The target was the phage ABA sandwich domain-containing protein from Desulfosporosinus.

Target sequence: MKQRISTDQIQQLTAQQRDKLKEWWMPSFGDLFVFEDYCDENLFDTEDEININFFNAKIKPFSLPLLSVGQCLSLLAPYNPKLSFESNGLWHLEIQVKNDQKIYMEKDPIDVLFQAVKLVIS

Starting nanobody (VHH), numbered sequentially along the chain: QVQLVESGGGLVQPRGSLRLSCAASGFTVDTYFVSWYRQAPGKEREMVSTIYVRRDITNYSDSVKGRFTISRDNAKNTVYLHMNSLKPEDTAVYYCNARRVVRLPWGQGTQVTVSS

Here is the predicted structure of the unmutated complex.
């Protein structure tokens, strides 16, 4: 079971979607990220190499988070997310965008969350 | 085989200078954070400097800021630590290390001794 948005999923985002994701992202220790010009995972660690002020000033502007399930839910919170595992063996996610209901279904919970995240950061 | 090898240490007088080398083989340093650490006898290993090689993003501990400079030579797959205005407090074994998510194994280090 996938726990985070993949580097392949990050590559699907448009420039506008990337900017919105960066704007939302409040980096903290334990976050995984990629540099925009190279798609290998990096860890924002508690080690003294990089503190939060340095990260925000020098690294975040060129980076995107590989969102966890919890981070996806936090980003989606304004859209009243309802996530459930159904008898058909799929994860279902319902969100409300304005007065419109959006429903997504995927085998992995991170994949259904990513579809919704992609919509709301458009 | 993935490896980082430290070299360039030695005995130096106070206010002297040294250049340490961190040579990588089996991988390219380009997309890694490469860091220098040091460990004096009876002390914990401490961060000295780090570089994200591809973008030349550098950071330094307060104890070495203004005296040490980290740099890279991508053609040689090597990271350097240029140490100036050396003090007896800089005496330690110096290690380089690299990581993205998981830290690579530590090497043997290179001894720097600043005598009085």
């Amino acid at each position: 079971m996938k726990q985070r948005i993949s580097t392949d999923q990050i590559q699907q985002l448009t420039a506008q979607q990337r900017d919105k994701l960066k704007e939302w992202w409040m980096p903290s220790f334990g976050d995984l990220f990629v540099f925009e010009d190279y798609c290998d995972e990096n860890l924002f660690d508690t080690e003294d190499e990089i503190n939060i002020n340095f990260f925000n000033a020098k690294i975040k502007p060129f980076s995107l988070p590989l969102l966890s399930v919890g981070q996806c839910l936090s980003l989606l919170a304004p859209y009243n997310p309802k996530l459930s595992f159904e008898s058909n063996g799929l994860w279902h996610l319902e969100i409300q965008v304005k007065n419109d209901q959006k429903i997504y279904m995927e085998k992995d919970p991170i994949d259904v969350l990513f579809q919704a995240v992609k919509l709301v950061i458009s | 085989q993935v490896q980082l090898v430290e070299s360039g240490g030695g005995l130096v007088q106070p206010r002297g200078s040294l250049r340490l080398s961190c040579a990588a083989s089996g991988f390219t340093v380009d997309t890694y954070f490469v860091s220098w650490y040091r460990q004096a006898p009876g002390k914990e290993r401490e961060m000295v400097s780090t570089i994200y090689v591809r973008r030349d993003i550098t950071n330094y501990s307060d104890s070495v800021k203004g005296r040490f400079t980290i740099s890279r030579d991508n053609a040689k797959n090597t990271v350097y630590l240029h140490m100036n205005s050396l003090k007896p407090e800089d005496t330690a074994v110096y290690y380089c290390n690299a990581r993205r998510v998981v830290r690579l194994p530590w090497g043997q280090g290179t001894q720097v001794t600043v005598s009085s």

All structures and binding outcomes described here were computed rather than measured.

## Mutant 1

Thr31Ile in CDR1 was combined with Arg100Gln in CDR3. Thr31 had rested against target Tyr38, while Arg100 had contacted target Asn42 and formed a salt bridge with Asp40. The modeled complex suggested essentially unchanged binding, so the starting design remained the parent. Ile31 added contact with target Asp40, and Gln100 lost the salt bridge but kept a backbone hydrogen bond to target Leu43. The bridge may have been dispensable, or the swaps may have offset each other.

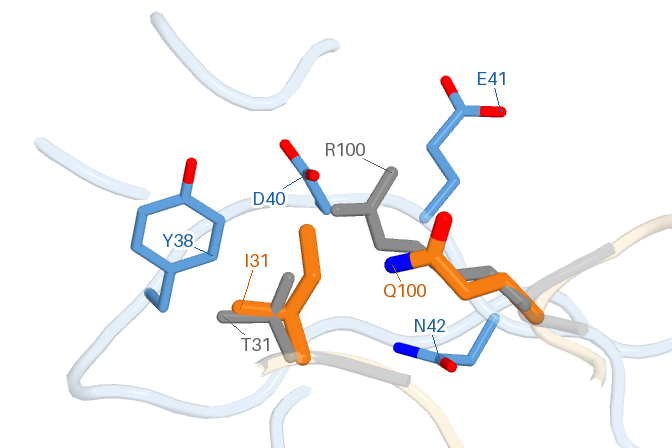
Thr31Ile and Arg100Gln near target Tyr38, Asp40 and Asn42, with old side chains gray, new ones orange and target residues blue. The close-ups each come from a single predicted structure, whose polar contacts are dashed; the description keeps to bonds found in a majority of the models.

## Mutant 2

Phe33Ser removed a CDR1 ring that had packed against the target's Phe33, Phe35, Ile50 and Ile59. Predicted binding went up, and this mutant became the parent. Ser33 only grazed target Asp48, but binder Tyr52 now reached target Ile50 and Ile59. The smaller residue probably let the tyrosine settle onto this hydrophobic patch.

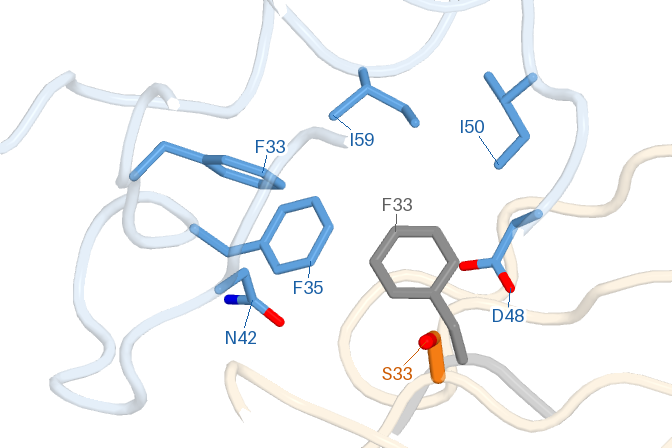
Binder Phe33Ser near target Phe33, Phe35, Asp48, Ile50 and Ile59.

## Mutant 3

Tyr52Phe deleted the hydroxyl of a CDR2 residue lying against target Phe35, Ile50 and Ile59. The swap was predicted to hinder binding severely. Phe52 kept both isoleucine contacts but traded target Phe35 for Phe54. The hydroxyl may have helped position the ring, although it had no evident hydrogen bond to the target in this parent.

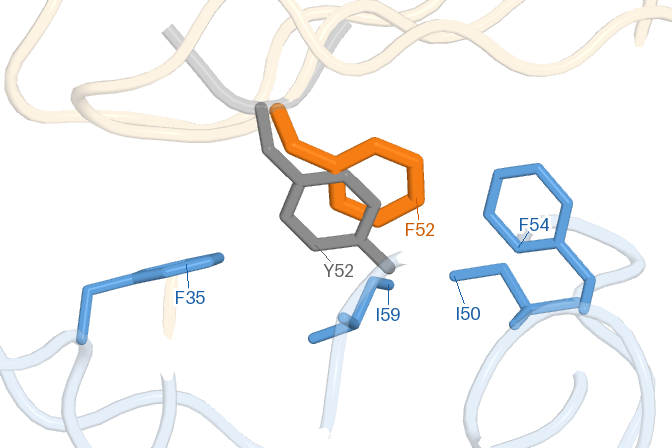
Tyr52Phe among target Phe35, Ile50, Phe54 and Ile59.

## Mutant 4

Arg99Leu replaced a CDR3 arginine that had formed salt bridges with target Asp45 and Asp48. If tested, the mutant was expected to fall far behind the parent. It could not be placed reliably on the target, plausibly because leucine offered no charge to pair with the two carboxylates.

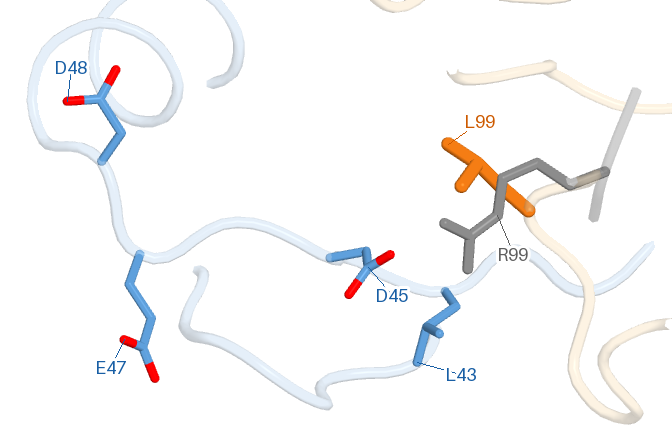
Arg99Leu near target Asp45, Glu47 and Asp48.

## Mutant 5

Arg55Tyr changed a CDR2 residue that had lain against target Phe35 and Phe62. The computed outcome was a large loss of binding. Tyr55 kept target Phe35 and hydrogen-bonded to Asp37 but left Phe62, while binder Arg54 lost its salt bridge to target Asp40. The new hydrogen bond apparently could not make up for the lost charge and contacts.

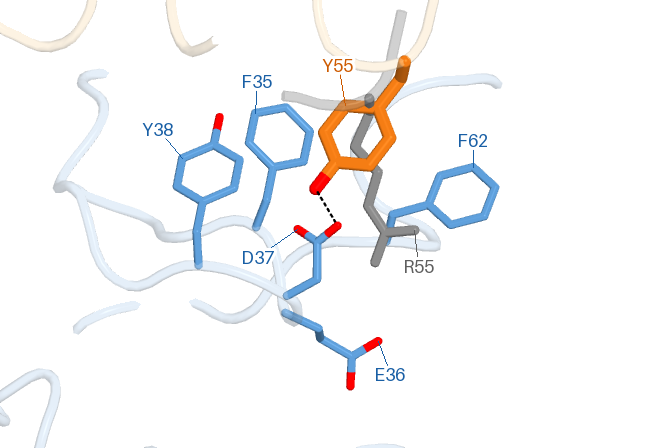
Arg55Tyr near target Phe35, Asp37 and Phe62.

## Mutant 6

Val101Phe enlarged a CDR3 residue that had nestled against target Glu41, Asn42 and Leu43. Modeling suggested much looser binding and gave no dependable arrangement of the complex. The ring may have been too large for a site where the neighboring binder backbone paired with a target strand.

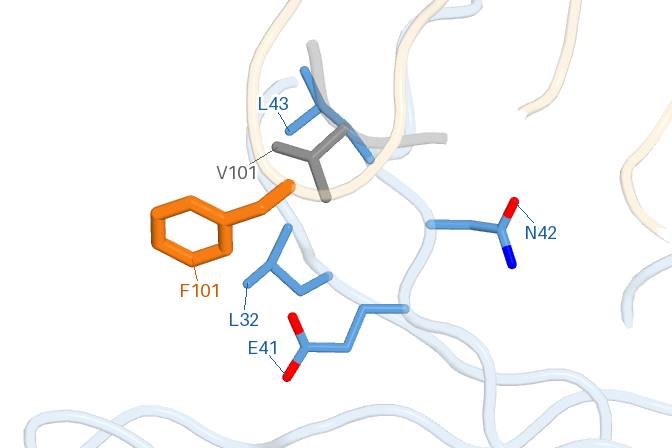
Val101Phe beside target Leu32, Glu41, Asn42 and Leu43.

## Mutant 7

Arg55Trp put an indole in place of the CDR2 arginine touching target Phe35 and Phe62. Predicted binding dropped sharply, and the binder's position became uncertain. A rigid, neutral ring seemed a poor substitute for a flexible cation, even beside aromatic partners.

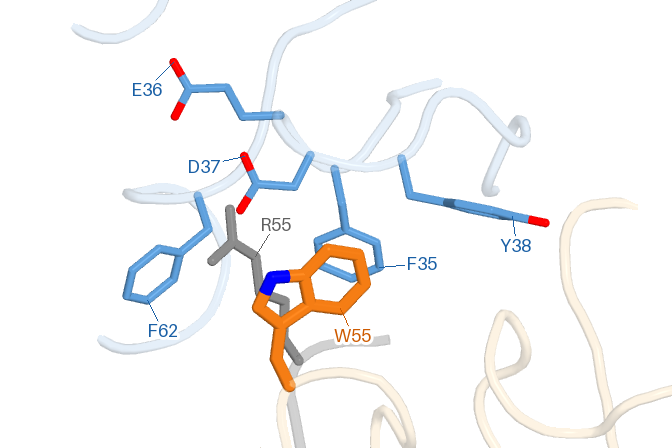
Arg55Trp near target Phe35, Glu36, Asp37 and Phe62.

## Mutant 8

Arg99Tyr exchanged the CDR3 partner of target Asp45 and Asp48 for a polar aromatic residue. In the model, this greatly hindered binding, and no reliable complex emerged. Together with the leucine result, it suggested that this acidic site needed a positive charge, for which a hydroxyl could not stand in.

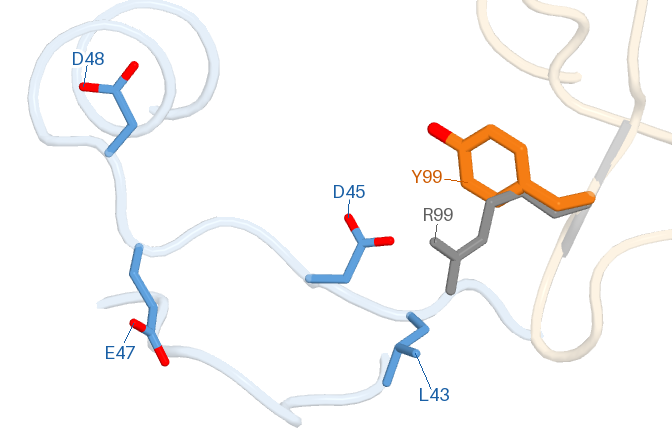
Arg99Tyr near target Asp45, Glu47 and Asp48.

## Mutant 9

Arg55Ser shortened the CDR2 side chain that had reached target Phe35 and Phe62. The mutant was expected to trail the parent by a wide margin. Ser55 made no persistent target contact, and packing shifted around binder Tyr52. Excess bulk was therefore unlikely to be the whole explanation at position 55, where arginine's reach or charge probably mattered.

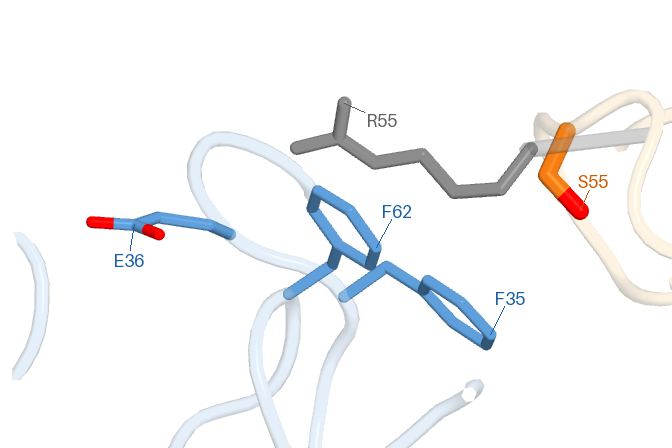
Arg55Ser near target Phe35, Glu36 and Phe62.

## Mutant 10

Ile57Tyr altered a CDR2 residue seated among target Phe35, Phe54, Lys58 and Ile59. The predicted result was a major loss of binding. No trustworthy geometry was obtained, but tyrosine may have been too long or too polar for this mostly hydrophobic niche.

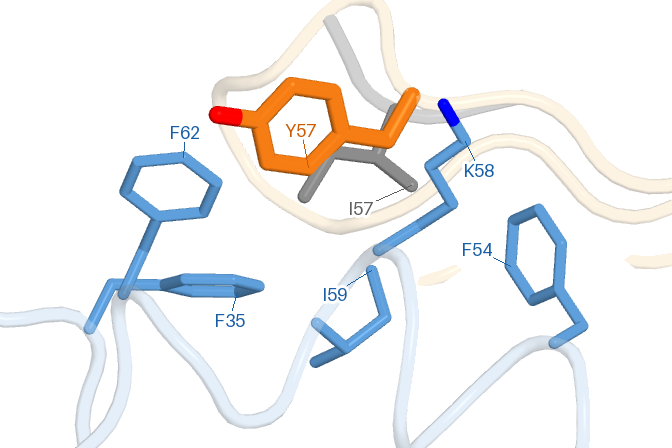
Ile57Tyr among target Phe35, Phe54, Lys58 and Ile59.

## Mutant 11

Arg54Ser removed a CDR2 arginine that had touched target Phe35 and Tyr38 and paired with Asp40. The modeled complex indicated tighter binding, and the swap joined Phe33Ser in the parent. Ser54 retained only target Phe35. Elsewhere, binder Tyr52 gained a hydrogen bond to target Glu49, and framework Met47 gained contacts with target Asp48 and Ile50. The shorter side chain may have allowed a better overall fit that outweighed the lost salt bridge.

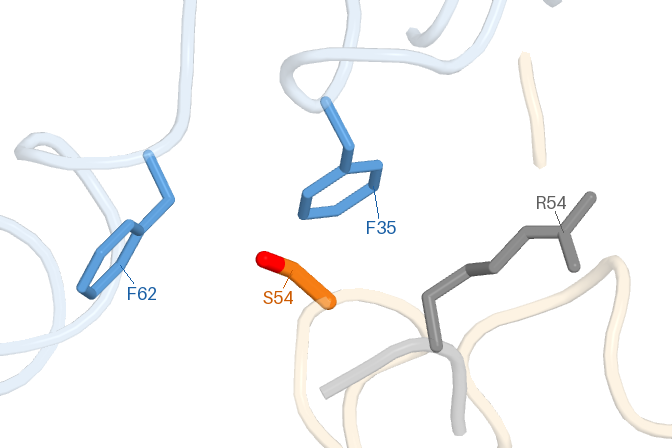
Arg54Ser near target Phe35 and Phe62, with the earlier binder superimposed on the mutant's pose.

## Mutant 12

Arg103Leu replaced a CDR3 arginine salt-bridged to target Asp48. Computed binding fell steeply. Leu103 found no lasting partner, and binder Met47 moved from target Asp48, Glu49 and Ile50 to Glu47. The charge pair had probably helped hold the binder against this acidic stretch.

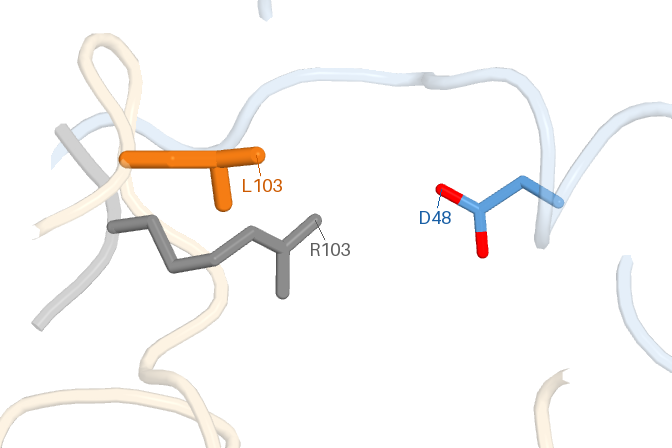
Arg103Leu beside target Asp48.

## Mutant 13

Arg55Phe changed the CDR2 arginine, which in this parent packed only against target Phe62. The swap was predicted to impair binding heavily and left the binding mode unresolved. The single contact hardly explained so large an effect, though arginine's attraction to nearby acidic target residues may have contributed.

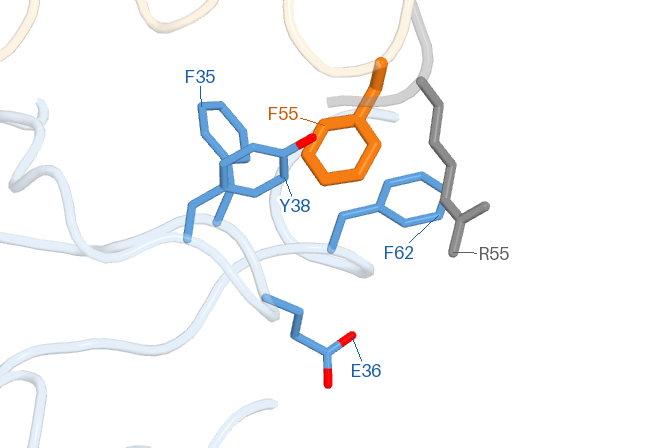
Arg55Phe near target Phe35, Glu36, Tyr38 and Phe62.

## Mutant 14

Tyr52Trp enlarged the CDR2 ring that had contacted target Phe35, Phe54 and Ile59 and hydrogen-bonded to Glu49. In a test, the mutant was expected to finish far behind the parent. Trp52 added target Ile50 and Phe55 but no longer engaged Glu49. As with phenylalanine, hydrophobic contact apparently could not replace tyrosine's particular shape and hydroxyl.

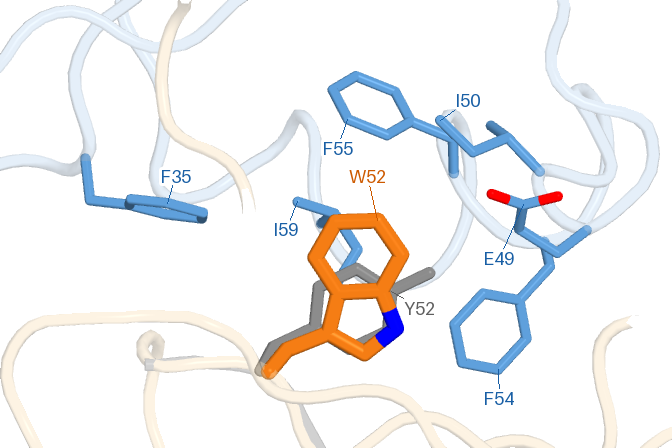
Tyr52Trp among target Phe35, Glu49, Ile50, Phe54, Phe55 and Ile59.

## Mutant 15

Arg55Trp in CDR2 was paired with Val101Lys in CDR3. Arg55 had touched target Phe62, and Val101 had touched target Glu41 and Asn42. The modeled outcome was a large loss of binding, with no credible placement of the binder. Arg55Trp alone had been strongly unfavorable in an earlier parent, so the lysine's own effect could not be judged.

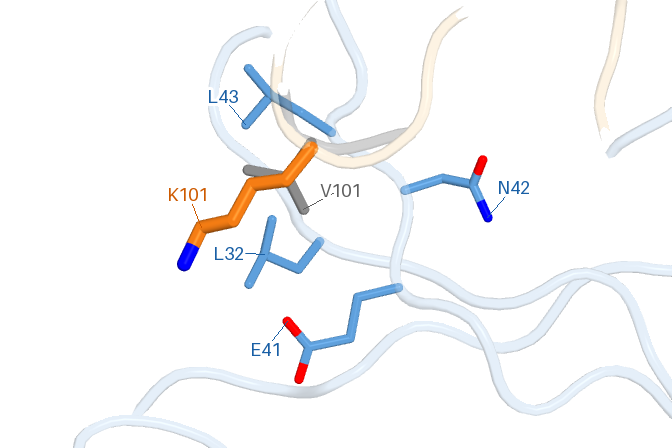
Val101Lys near target Glu41, Asn42 and Leu43, with the mutant superimposed on the parent's pose.

## Mutant 16

Tyr52His and Ser54Phe were introduced together in CDR2. Both original residues had contacted target Phe35, and Tyr52 had also engaged target Glu49, Phe54 and Ile59. Modeling pointed to far weaker binding and yielded no well-defined complex. Histidine may have lacked tyrosine's reach, or phenylalanine may have crowded the loop, but the two effects could not be separated.

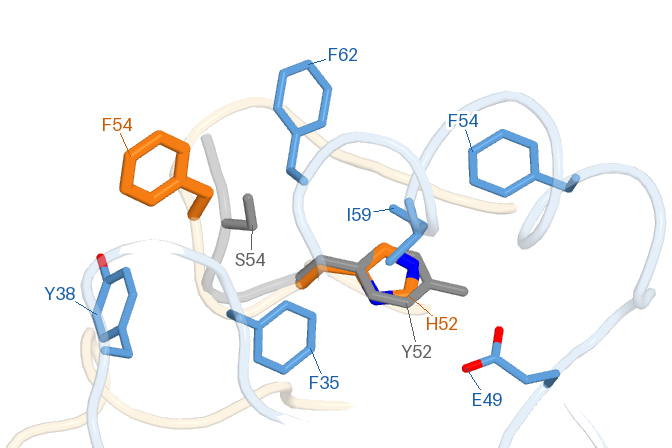
Tyr52His and Ser54Phe near target Phe35, Glu49, Phe54 and Ile59, with the mutant superimposed on the parent's pose.

## Mutant 17

Arg55Tyr recurred, now in the parent carrying Ser54, where the arginine leaned on target Phe62. Predicted binding went down sharply. Tyr55 touched target Phe35, Tyr38 and Phe62 and hydrogen-bonded to the Glu36 backbone, but binder Tyr52 lost its hold on target Glu49. Extra local contacts again seemed unable to offset the missing charge and the disturbance nearby.

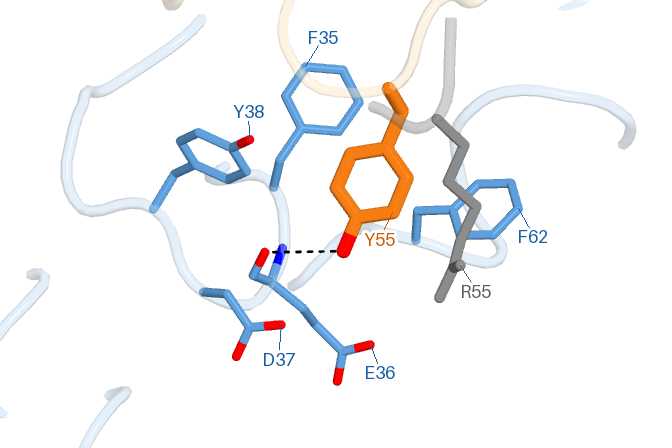
Arg55Tyr near target Phe35, Glu36, Tyr38 and Phe62.

## Mutant 18

Thr50Arg in CDR2 accompanied Arg100Lys in CDR3. Thr50 had only brushed target Ile50, while Arg100 had formed a salt bridge with target Asp40 and a backbone hydrogen bond with Leu43. The pair was predicted to help binding, and both swaps were kept. Arg50 packed against target Asp48 and hydrogen-bonded to its backbone, while Lys100 preserved the existing interactions. The new contacts made Arg50 a plausible contributor, but neither swap was examined alone.

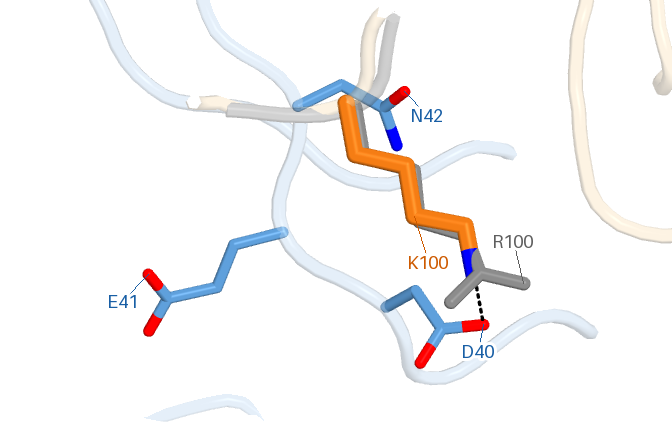
Arg100Lys beside target Asp40, Glu41 and Asn42.

## Final design and target preferences

The best design combined Phe33Ser, Thr50Arg, Arg54Ser and Arg100Lys. It was predicted to bind far better than the starting nanobody, through a confidently modeled interface.

Final sequence: QVQLVESGGGLVQPRGSLRLSCAASGFTVDTYSVSWYRQAPGKEREMVSRIYVSRDITNYSDSVKGRFTISRDNAKNTVYLHMNSLKPEDTAVYYCNARKVVRLPWGQGTQVTVSS

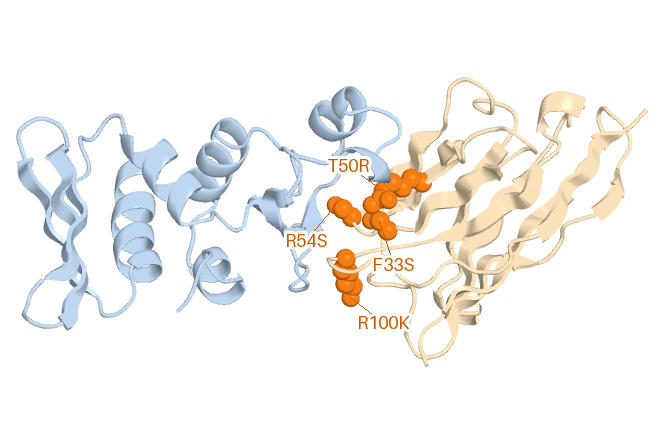
The whole final complex, with the target pale blue, the binder pale orange and the side chains that differ from the start as orange spheres.

The predictions favored a binder that met the target's acidic residues with well-placed positive charges. In CDR3, this meant Arg99 against target Asp45 and Asp48, and Arg103 against target Asp48. Binder Arg50 also reached Asp48, although its benefit was seen only alongside Lys100. Binder position 100 appeared more tolerant, keeping its backbone hydrogen bond to target Leu43 as arginine, glutamine or lysine.

On the hydrophobic patch formed by target Phe35, Phe54, Ile59 and Phe62, the predictions favored a CDR2 with tyrosine at 52, its hydroxyl available to target Glu49, a long, charged arginine at 55 and a compact isoleucine at 57. They also preferred small serines at binder positions 33 and 54, and valine over phenylalanine at 101.

The changes to avoid, by these predictions, were neutral replacements for binder Arg55, Arg99 or Arg103, other rings at 52, and bulky aromatics at 57 or 101. Added contacts at a single residue were a poor guide, and the favored designs appeared to be those that let neighboring residues sit well on the target too.